Scientist: A histidine sits among acidic residues on one helix of this site. The target is a sigma-70 family RNA polymerase sigma factor from Prevotellaceae, and the binder is a nanobody.

Target: MHKDGKNFQREHYWRLFVNSDSEENRAESFSSLYRLFVNELMAYGRGLGFETVSCEDGVHDVFCTLYSHRKRLKDVTNITAYLFKSFRNTLLNTYKQKAHISDMETTQIHFSTEVSVTDTLISEEQRQDVSKTVAKLLEGLTDRQREAIYLRYMHGMDYHDIALLMNMHPDSVRKIVYRAMTTLREKGKQLHNPLLSALITYWLATS

Starting nanobody: DVQLQASGGGSVQAGGSLRLSCVASQNISSFIMVGWYRQVPGSQRERVALIMAAIIFYAGSVEGRFTISRDNAKNSIYLQMNNLKPEDSAVYYCRASSSSSYWGQGTQVTVSS

The two are predicted to dock like this:
């Protein structure tokens, strides 16, 4: 399973990194870990509404901190949730400082996602159509629904970890994900293009 | 504490080259991250190039034109800048990080058209 395999590799390299006893092995496992996260952290940060430069700086700052504080972080058991939370917090803190916003206004961060289609059975033109259609479907969700769906299905986070990351109660996350998925399934079945409907339904079922 | 001294800036015409140097006051082999950033007055400081463990990064606007390197024997970090453009004009800062982050004082690069 694609998402489960990636999370297994992430946990594997995290363990190699914190347990390595040579600088060479440590740097290699760290580089492997970075490669497993960078694209998805970048997509997540852009989905939170941050510019590419800010997202790049955020990723690099989070990974520099991870390396420097690895001894204190040995006991982290879910590196994916940790890095996404650390990254989200880094970006939001930068936003607060830049805007001089004292607090509460930042709770309304708009979230959007980019969707890529990897099915090799369709043409390049059809891939663009599926991507546009999925983006339109996601626009029908609230910002919190889109973020929760993204974390749940693109990164395999459980509801407890999503709740910690988004500062919500786990029961609220479960409700948000359930409602969002119900909406996506219903709208996906109503598409006029049967191929696009099937691909979107498949994507939602297998994520 | 570690002190970083940046140098090698100056004025050059578009298409020209400059080599920035950053010398550390002590051994830099322990720094996991070394890099170059730049800032135009009134803008946020931006990353130009970074060495982080075994990985090298370049900003898209400089990729193919700039090369970062480090020489641990000389406690130095370098930025070779080729095919310079007016938009590369900025104050360039070196950075070295481990558990703490250290910054150089900056060196001015001015590229005239």
């Amino acid at each position: 399973m694609h998402k489960d395999g990636k999370n297994f590799q992430r946990e594997h390299y995290w363990r190699l990194f914190v347990n390595s006893d040579s600088e060479e092995n440590r740097a290699e496992s760290f580089s492997s870990l970075y490669r497993l996260f960078v694209n998805e952290l970048m997509a997540y940060g852009r989905g939170l509404g941050f510019e590419t430069v800010s997202c790049e700086d955020g990723v690099h700052d989070v990974f520099c901190t991870l390396y420097s504080h690895r001894k204190r972080l040995k006991d982290v058991t879910n590196i994916t949730a940790y890095l996404f939370k650390s990254f989200r917090n880094t970006l939001l803190n930068t936003y607060k400082q830049k805007a001089h916003i004292s607090d509460m206004e930042t709770t309304q961060i708009h979230f959007s996602t980019e969707v890529s289609v990897t099915d090799t059975l369709i043409s390049e033109e059809q891939r663009q159509d599926v991507s546009k259609t999925v983006a339109k479907l996601l626009e029908g969700l609230t910002d919190r629904q889109r973020e929760a769906i993204y974390l749940r299905y693109m990164h395999g986070m459980d509801y407890h970890d999503i709740a910690l990351l988004m500062n919500m109660h786990p029961d609220s996350v479960r409700k948000i994900v359930y409602r969002a998925m119900t909406t996506l399934r219903e709208k996906g079945k109503q598409l006029h293009n049967p191929l696009l409907s099937a691909l979107i339904t498949y994507w939602l079922a297998t994520s | 504490d570690v002190q970083l001294q940046a140098s090698g800036g100056g004025s050059v015409q578009a298409g020209g080259s400059l080599r920035l140097s950053c010398v550390a006051s002590q051994n830099i082999s322990s720094f996991i991250m070394v890099g170059w950033y730049r800032q135009v007055p009134g803008s946020q400081r931006e990353r130009v190039a970074l060495i982080m463990a075994a990985i090298i990064f370049y900003a898209g606007s400089v990729e193919g034109r700039f090369t970062i390197s480090r020489d641990n024997a000389k406690n130095s970090i370098y930025l070779q800048m080729n095919n310079l453009k007016p938009e590369d004009s900025a104050v360039y800062y070196c950075r070295a990080s481990s558990s703490s982050s250290y910054w150089g004082q900056g060196t001015q690069v001015t590229v005239s058209s």

How do they meet?

Colleague: That histidine is the target's His60, touched by the binder's Arg47 and Leu50. CDR2 lies along a helix carrying the target's Phe30, Ser31 and Tyr34, while CDR1 and CDR3 reach the helix bearing His60. Numbering runs sequentially along each chain, with no antibody scheme. All the structures and changes in binding here come from computation, not measurement.

Scientist: What does Ile32 to Glu, in the binder's CDR1, do?

Colleague: It scores far below the starting design. Ile32 rests against the target's Cys64 and Tyr67, and with Glu the complex has no reliable placement. Putting a charge against that largely nonpolar patch is probably costly. Ile stays.

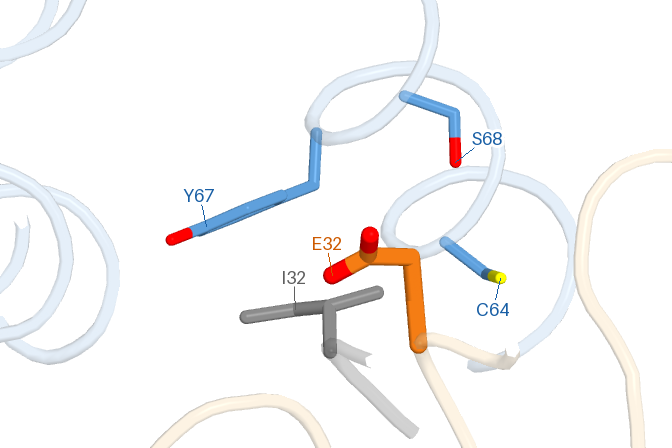
Ile32 to Glu near the target's Cys64, Tyr67 and Ser68, with the old side chain gray, the new one orange and target residues blue. These views use one predicted model apiece and draw its polar contacts as dashes; the text follows the consensus of the predictions, so the two can differ.

Scientist: And Ala54 to Asn with Phe57 to His, both in CDR2?

Colleague: The pair ranks better and becomes the working design. Ala54 only grazes the target's Ser31, whereas Asn lies against Ala27 and makes a backbone hydrogen bond with Ser31. His57 gives up the packing Phe had on the target's Tyr34. The added contacts may outweigh that loss, but neither mutation is seen alone.

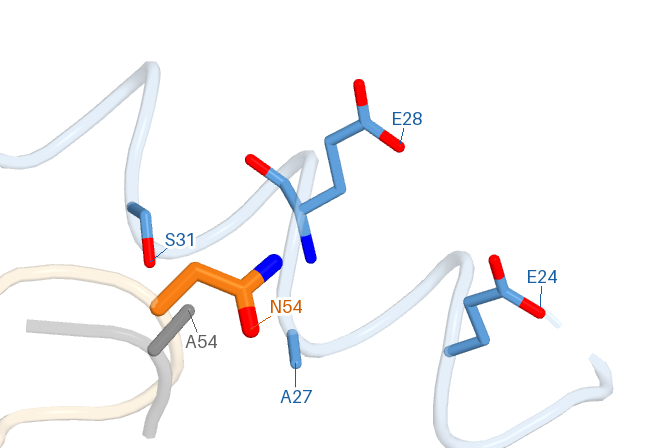
Ala54 to Asn beside the target's Ala27, Glu28 and Ser31.

Scientist: How about Ser99 to His in CDR3?

Colleague: It ranks about level with the working design. A glancing contact with the target's Ser68 becomes a backbone hydrogen bond, which apparently adds little. Ser99 is kept.

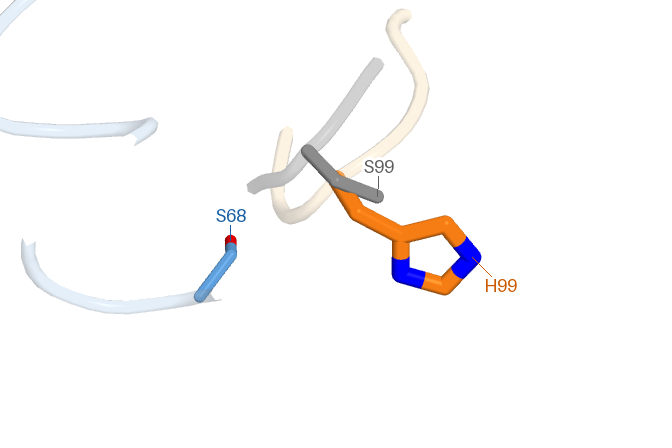
Ser99 to His beside the target's Ser68.

Scientist: Take Leu50 to Lys in CDR2, with Ser98 to Gly in CDR3.

Colleague: Together they are expected to hurt, so neither is kept. Leu50 packs against the target's His60, which Lys hardly reaches. Gly98 gains a backbone hydrogen bond with Ser68, and the binder's His57 bonds to Tyr34. But the binder shifts, parting its Ala53 from Ala27 and breaking Asn54's bond with Ser31. Those losses may outweigh the new bonds.

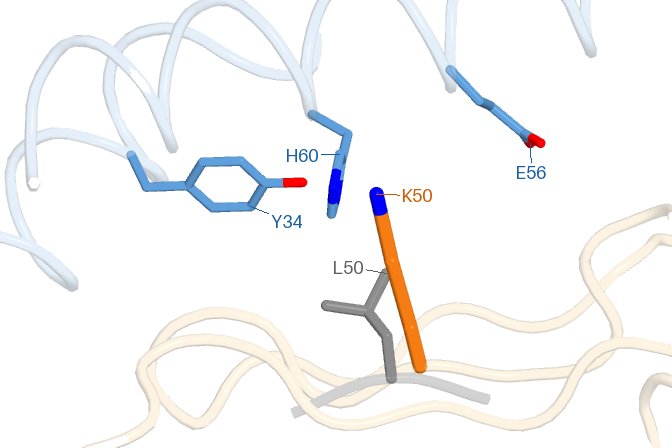
Leu50 to Lys near the target's Tyr34, Glu56 and His60.

Scientist: What comes of Ile32 to Arg with Ala53 to Ile, in CDR1 and CDR2?

Colleague: That is a poorer predicted binder, and it is set aside. In the working design Ile32 touches the target's Phe30, Cys64 and Tyr67; Arg retains only Cys64. Position 53 trades Ala27 for Tyr67 while keeping Phe30. The binder moves, picking up other contacts through CDR2, but Asn54 loses its bond with Ser31. Either mutation could be responsible.

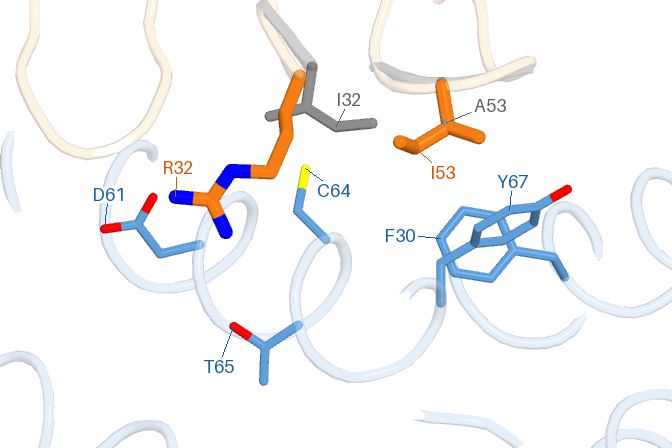
Ile32 to Arg and Ala53 to Ile near the target's Phe30, Cys64 and Tyr67, with the old binder laid onto the new pose.

Scientist: Suppose Asn54 goes to Pro and Ile55 to Thr, side by side in CDR2.

Colleague: The design ranks far worse and is dropped. Asn54 normally meets the target's Ala27 and Ser31, and Ile55 covers Ser31, Tyr34 and Arg35, but now no dependable pose emerges. Proline restricts the backbone and lacks an amide hydrogen, while Thr offers less nonpolar surface. Either might unseat the loop.

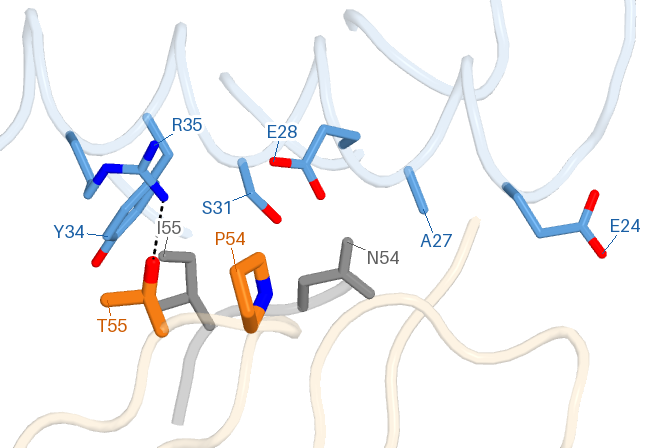
Asn54 to Pro and Ile55 to Thr by the target's Ala27, Ser31, Tyr34 and Arg35.

Scientist: And Ile32 to Phe with Arg95 to Tyr, in CDR3?

Colleague: It scores far below the working design, which stands. The docking becomes uncertain. Tyr cannot reproduce Arg95's salt bridge with the target's Asp61, and Phe may be too bulky for the space Ile fills by Phe30, Cys64 and Tyr67.

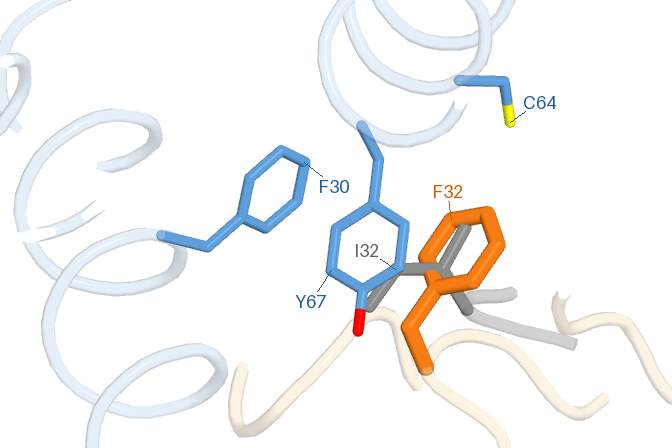
Ile32 to Phe among the target's Phe30, Cys64 and Tyr67.

Scientist: What about Asn54 to Asp with Ile55 to Gln?

Colleague: They are expected to hurt badly and are not adopted. The loop's usual contacts around the target's Ser31 give way to an unresolved pose. Asp would bring a negative charge near the target's Glu28, and Gln would put a polar tip where Ile packs, though their effects can't be separated.

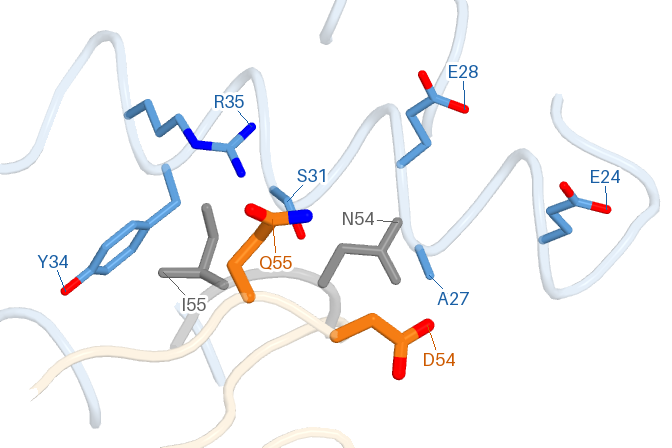
Asn54 to Asp and Ile55 to Gln near the target's Glu28, Ser31 and Tyr34, with the variant laid onto the earlier design's pose.

Scientist: How does Ile32 to Phe fare alongside Ser99 to Tyr?

Colleague: It is a much poorer predicted binder and is discarded, with no trustworthy pose. Ser99 only brushes the target's Ser68 and has tolerated His, so suspicion falls on Phe crowding the space beside Phe30 and Tyr67. Both designs with Phe32 have a second mutation, so that remains an inference.

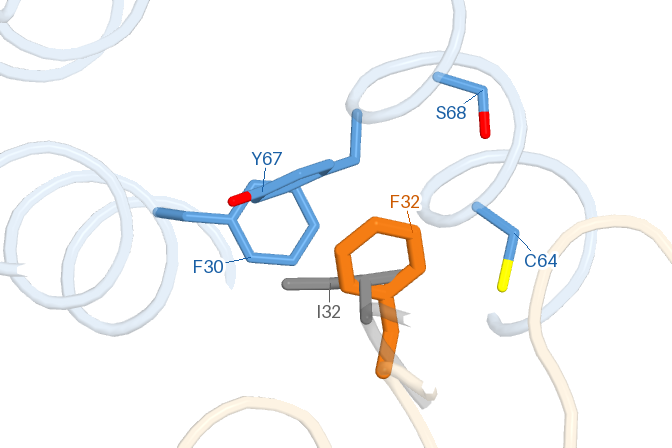
Ile32 to Phe near the target's Phe30, Cys64, Tyr67 and Ser68.

Scientist: And Ile32 to Lys by itself?

Colleague: It ranks far worse, so Ile remains. Its packing on the target's Phe30, Cys64 and Tyr67 is replaced by no convincing arrangement. Given the result with Glu, this patch seems to resist charge of either sign.

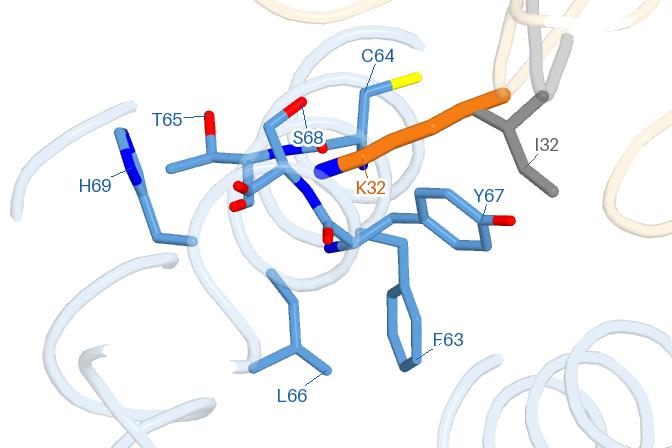
Ile32 to Lys near the target's Cys64 and Tyr67, with the variant laid onto the earlier design's pose.

Scientist: What happens with His57 to Ser in CDR2?

Colleague: That scores above the working design and takes its place. Neither His nor Ser holds a lasting contact with the target, so the contacts don't explain the gain.

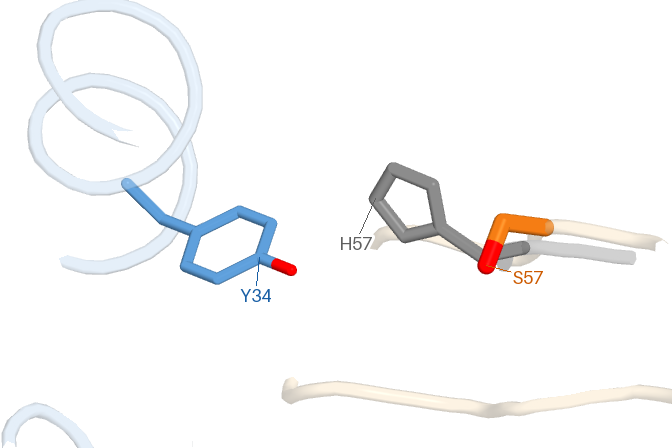
His57 to Ser near the target's Tyr34.

Scientist: How about Asn54 to Tyr?

Colleague: The ranking hardly moves, and Asn stays. Both touch the target's Ala27 and make the backbone hydrogen bond with Ser31. Asn by now also hydrogen-bonds to Glu28, and Tyr packs against that residue instead, apparently an even trade.

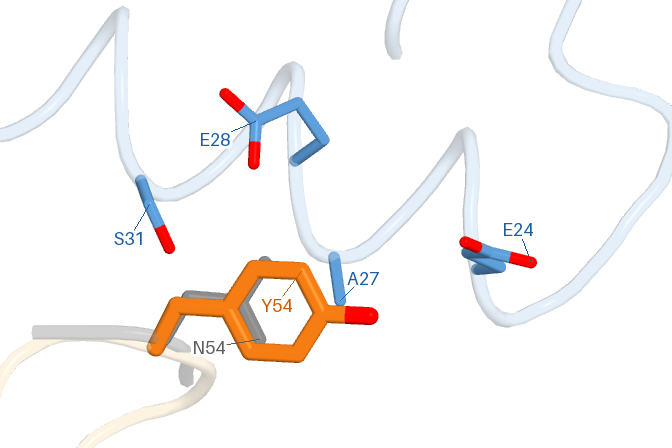
Asn54 to Tyr beside the target's Ala27, Glu28 and Ser31.

Scientist: And Asn54 to Tyr combined with Arg95 to Asn?

Colleague: That design scores far below the working one and is left behind. Tyr54 makes the same contacts as it does alone, but Asn95 loses the salt bridge with the target's Asp61, and the binder shifts. Since Tyr54 alone is neutral, this points to Arg95, whose length and charge suit that acidic stretch.

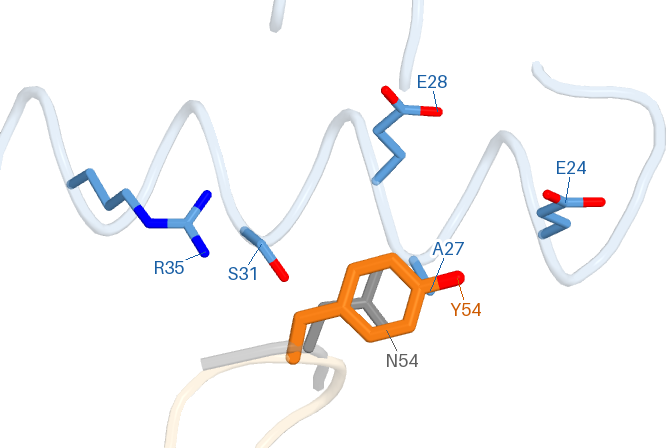
Asn54 to Tyr near the target's Ala27, Glu28, Ser31 and Arg35.

Scientist: What does Ile55 to Lys do?

Colleague: It is expected to hurt a great deal, so Ile is retained. Ile spans the target's Ser31, Tyr34 and Arg35, while Lys keeps only Ser31. The binder moves, and its Asn54 loses Ala27, Glu28 and Ser31. Repulsion from Arg35 and lost packing are plausible causes.

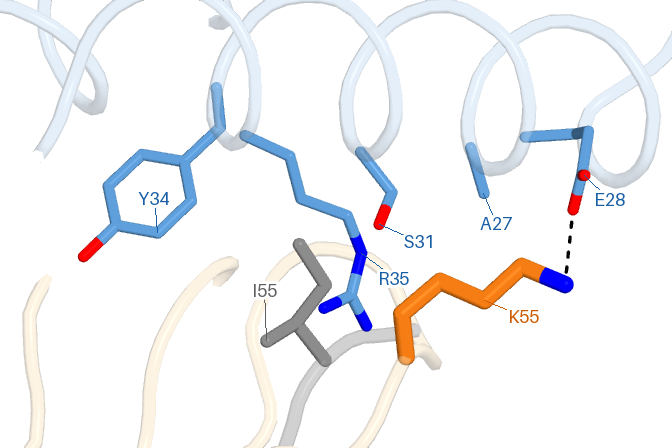
Ile55 to Lys near the target's Ser31, Tyr34 and Arg35.

Scientist: And Ile32 to Val?

Colleague: It scores about the same, leaving the working design unchanged. Val holds the target's Cys64 and Tyr67 but falls short of Phe30, while the binder's Arg47 gains packing on His60. A compact, branched, nonpolar side chain seems sufficient here.

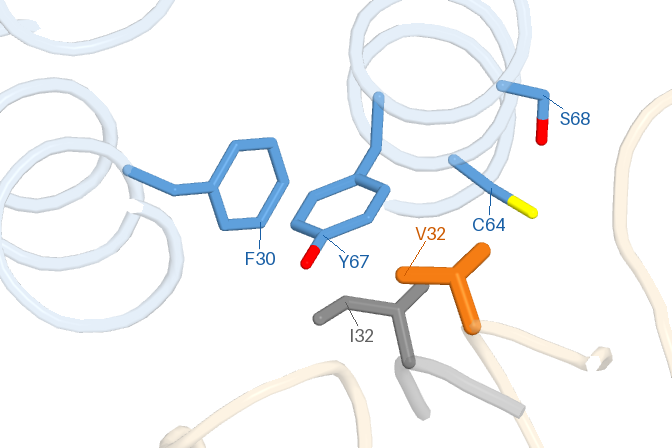
Ile32 to Val by the target's Phe30, Cys64 and Tyr67.

Scientist: Consider Met52 to Val with Ile55 to Tyr, both in CDR2.

Colleague: This is a better predicted binder and becomes the working design. Val52 keeps the target's Phe30 and Tyr34 but releases His60. Tyr55 covers Ser31, Tyr34 and Arg35 as Ile did, and both new residues add backbone hydrogen bonds with Ser31.

Elsewhere, the binder's Gln44 meets the target's Val53, and its Arg95 and Ser97 engage His60. Its Leu50, Ala53 and Asn54 lose packing on His60, Phe30 and Ala27 respectively. The loop may sit more snugly on the helix, but the credit belongs to the pair.

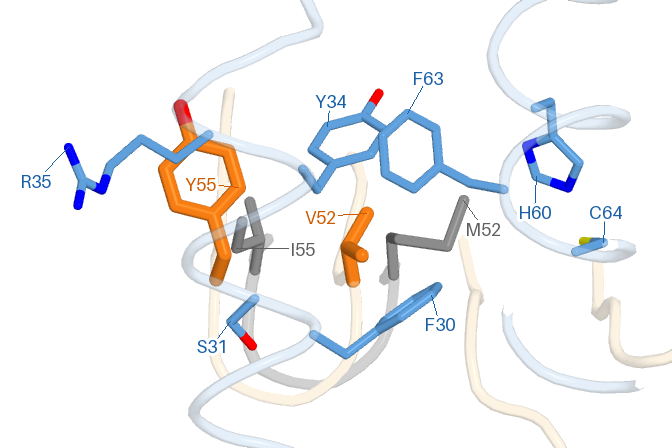
Met52 to Val and Ile55 to Tyr against the target's Phe30, Ser31, Tyr34 and Arg35.

Scientist: What about Leu50 to Tyr with Ser99 to Asp?

Colleague: They leave the ranking essentially unchanged and aren't carried forward. Leu50 now only skims the target's Tyr34 and His60, whereas Tyr packs and hydrogen-bonds with Tyr34. Asp99 adds packing and a backbone hydrogen bond at Ser68, but the binder's Ser97 stops packing on His60. More contacts need not mean a better prediction.

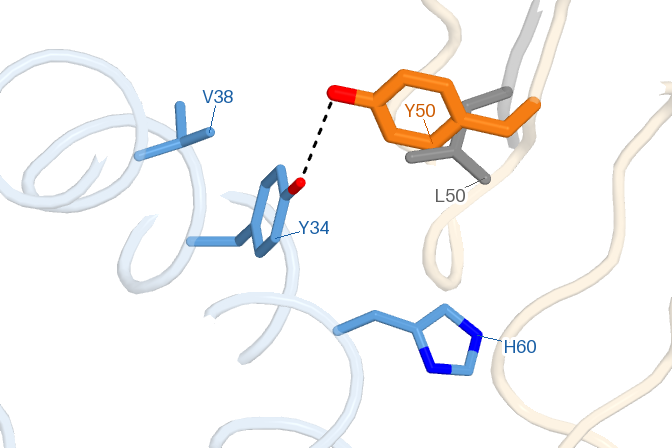
Leu50 to Tyr near the target's Tyr34, Val38 and His60.

Scientist: And Ser97 to His with Ser98 to Ile, in CDR3?

Colleague: The pair ranks worse and is not kept. Ser97 hydrogen-bonds and packs with the target's His60, while the larger His instead bonds to Asp61 and leans on it and Cys64. Ile98, like Ser, scarcely meets Cys64 and Ser68. Leaving His60 is the likelier cost, though neither mutation is isolated.

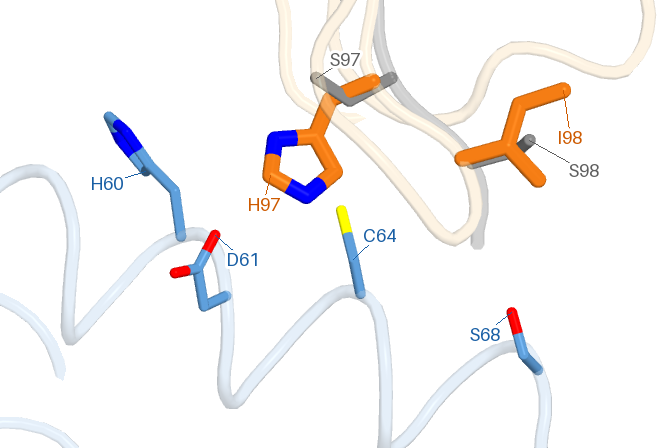
Ser97 to His and Ser98 to Ile near the target's His60, Asp61, Cys64 and Ser68.

Scientist: Which design is best overall?

Colleague: The one carrying Met52 to Val, Ala54 to Asn, Ile55 to Tyr and Phe57 to Ser, by way of His. It ranks far better than the start, with a confidently predicted interface.

Final nanobody: DVQLQASGGGSVQAGGSLRLSCVASQNISSFIMVGWYRQVPGSQRERVALIVANYISYAGSVEGRFTISRDNAKNSIYLQMNNLKPEDSAVYYCRASSSSSYWGQGTQVTVSS

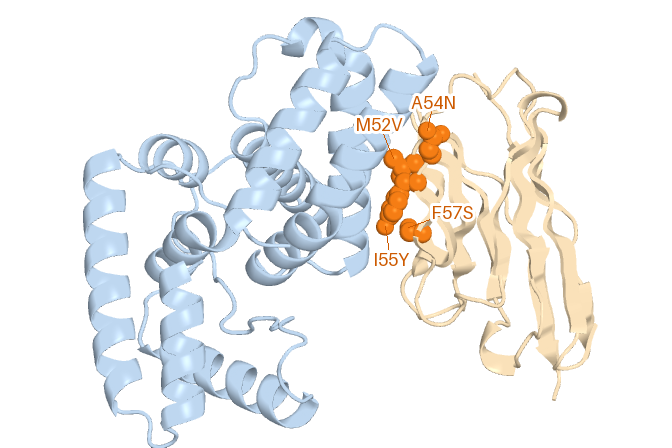
The final complex, with the target pale blue, the binder pale orange and side chains that differ from the start as orange spheres.

Scientist: So what does this target want from a binder?

Colleague: The predictions favor a compact nonpolar residue, Ile or Val, at binder position 32, by the target's Tyr67. They favor a CDR2 that hydrogen-bonds with the target's Ser31, using Val52 against Phe30 and Tyr34, Asn or Tyr at 54 by Glu28, and Tyr55 across Tyr34 and Arg35. Position 57 does well with a small Ser, and 99 is permissive.

Around the target's His60, they favor a small hydrogen-bonding Ser97 and positive charge for the nearby acids. The binder's Arg95 pairs with Asp61 in earlier designs and Asp57 in the final one. Framework Arg45 and Arg47 also pair with Asp57 and Glu56, though neither is varied.

They argue against charge at 32, Lys at 55 and giving up Arg95. On the weaker evidence of paired mutations, they also discourage Phe at 32, Pro or Asp at 54, Thr or Gln at 55, and His at 97.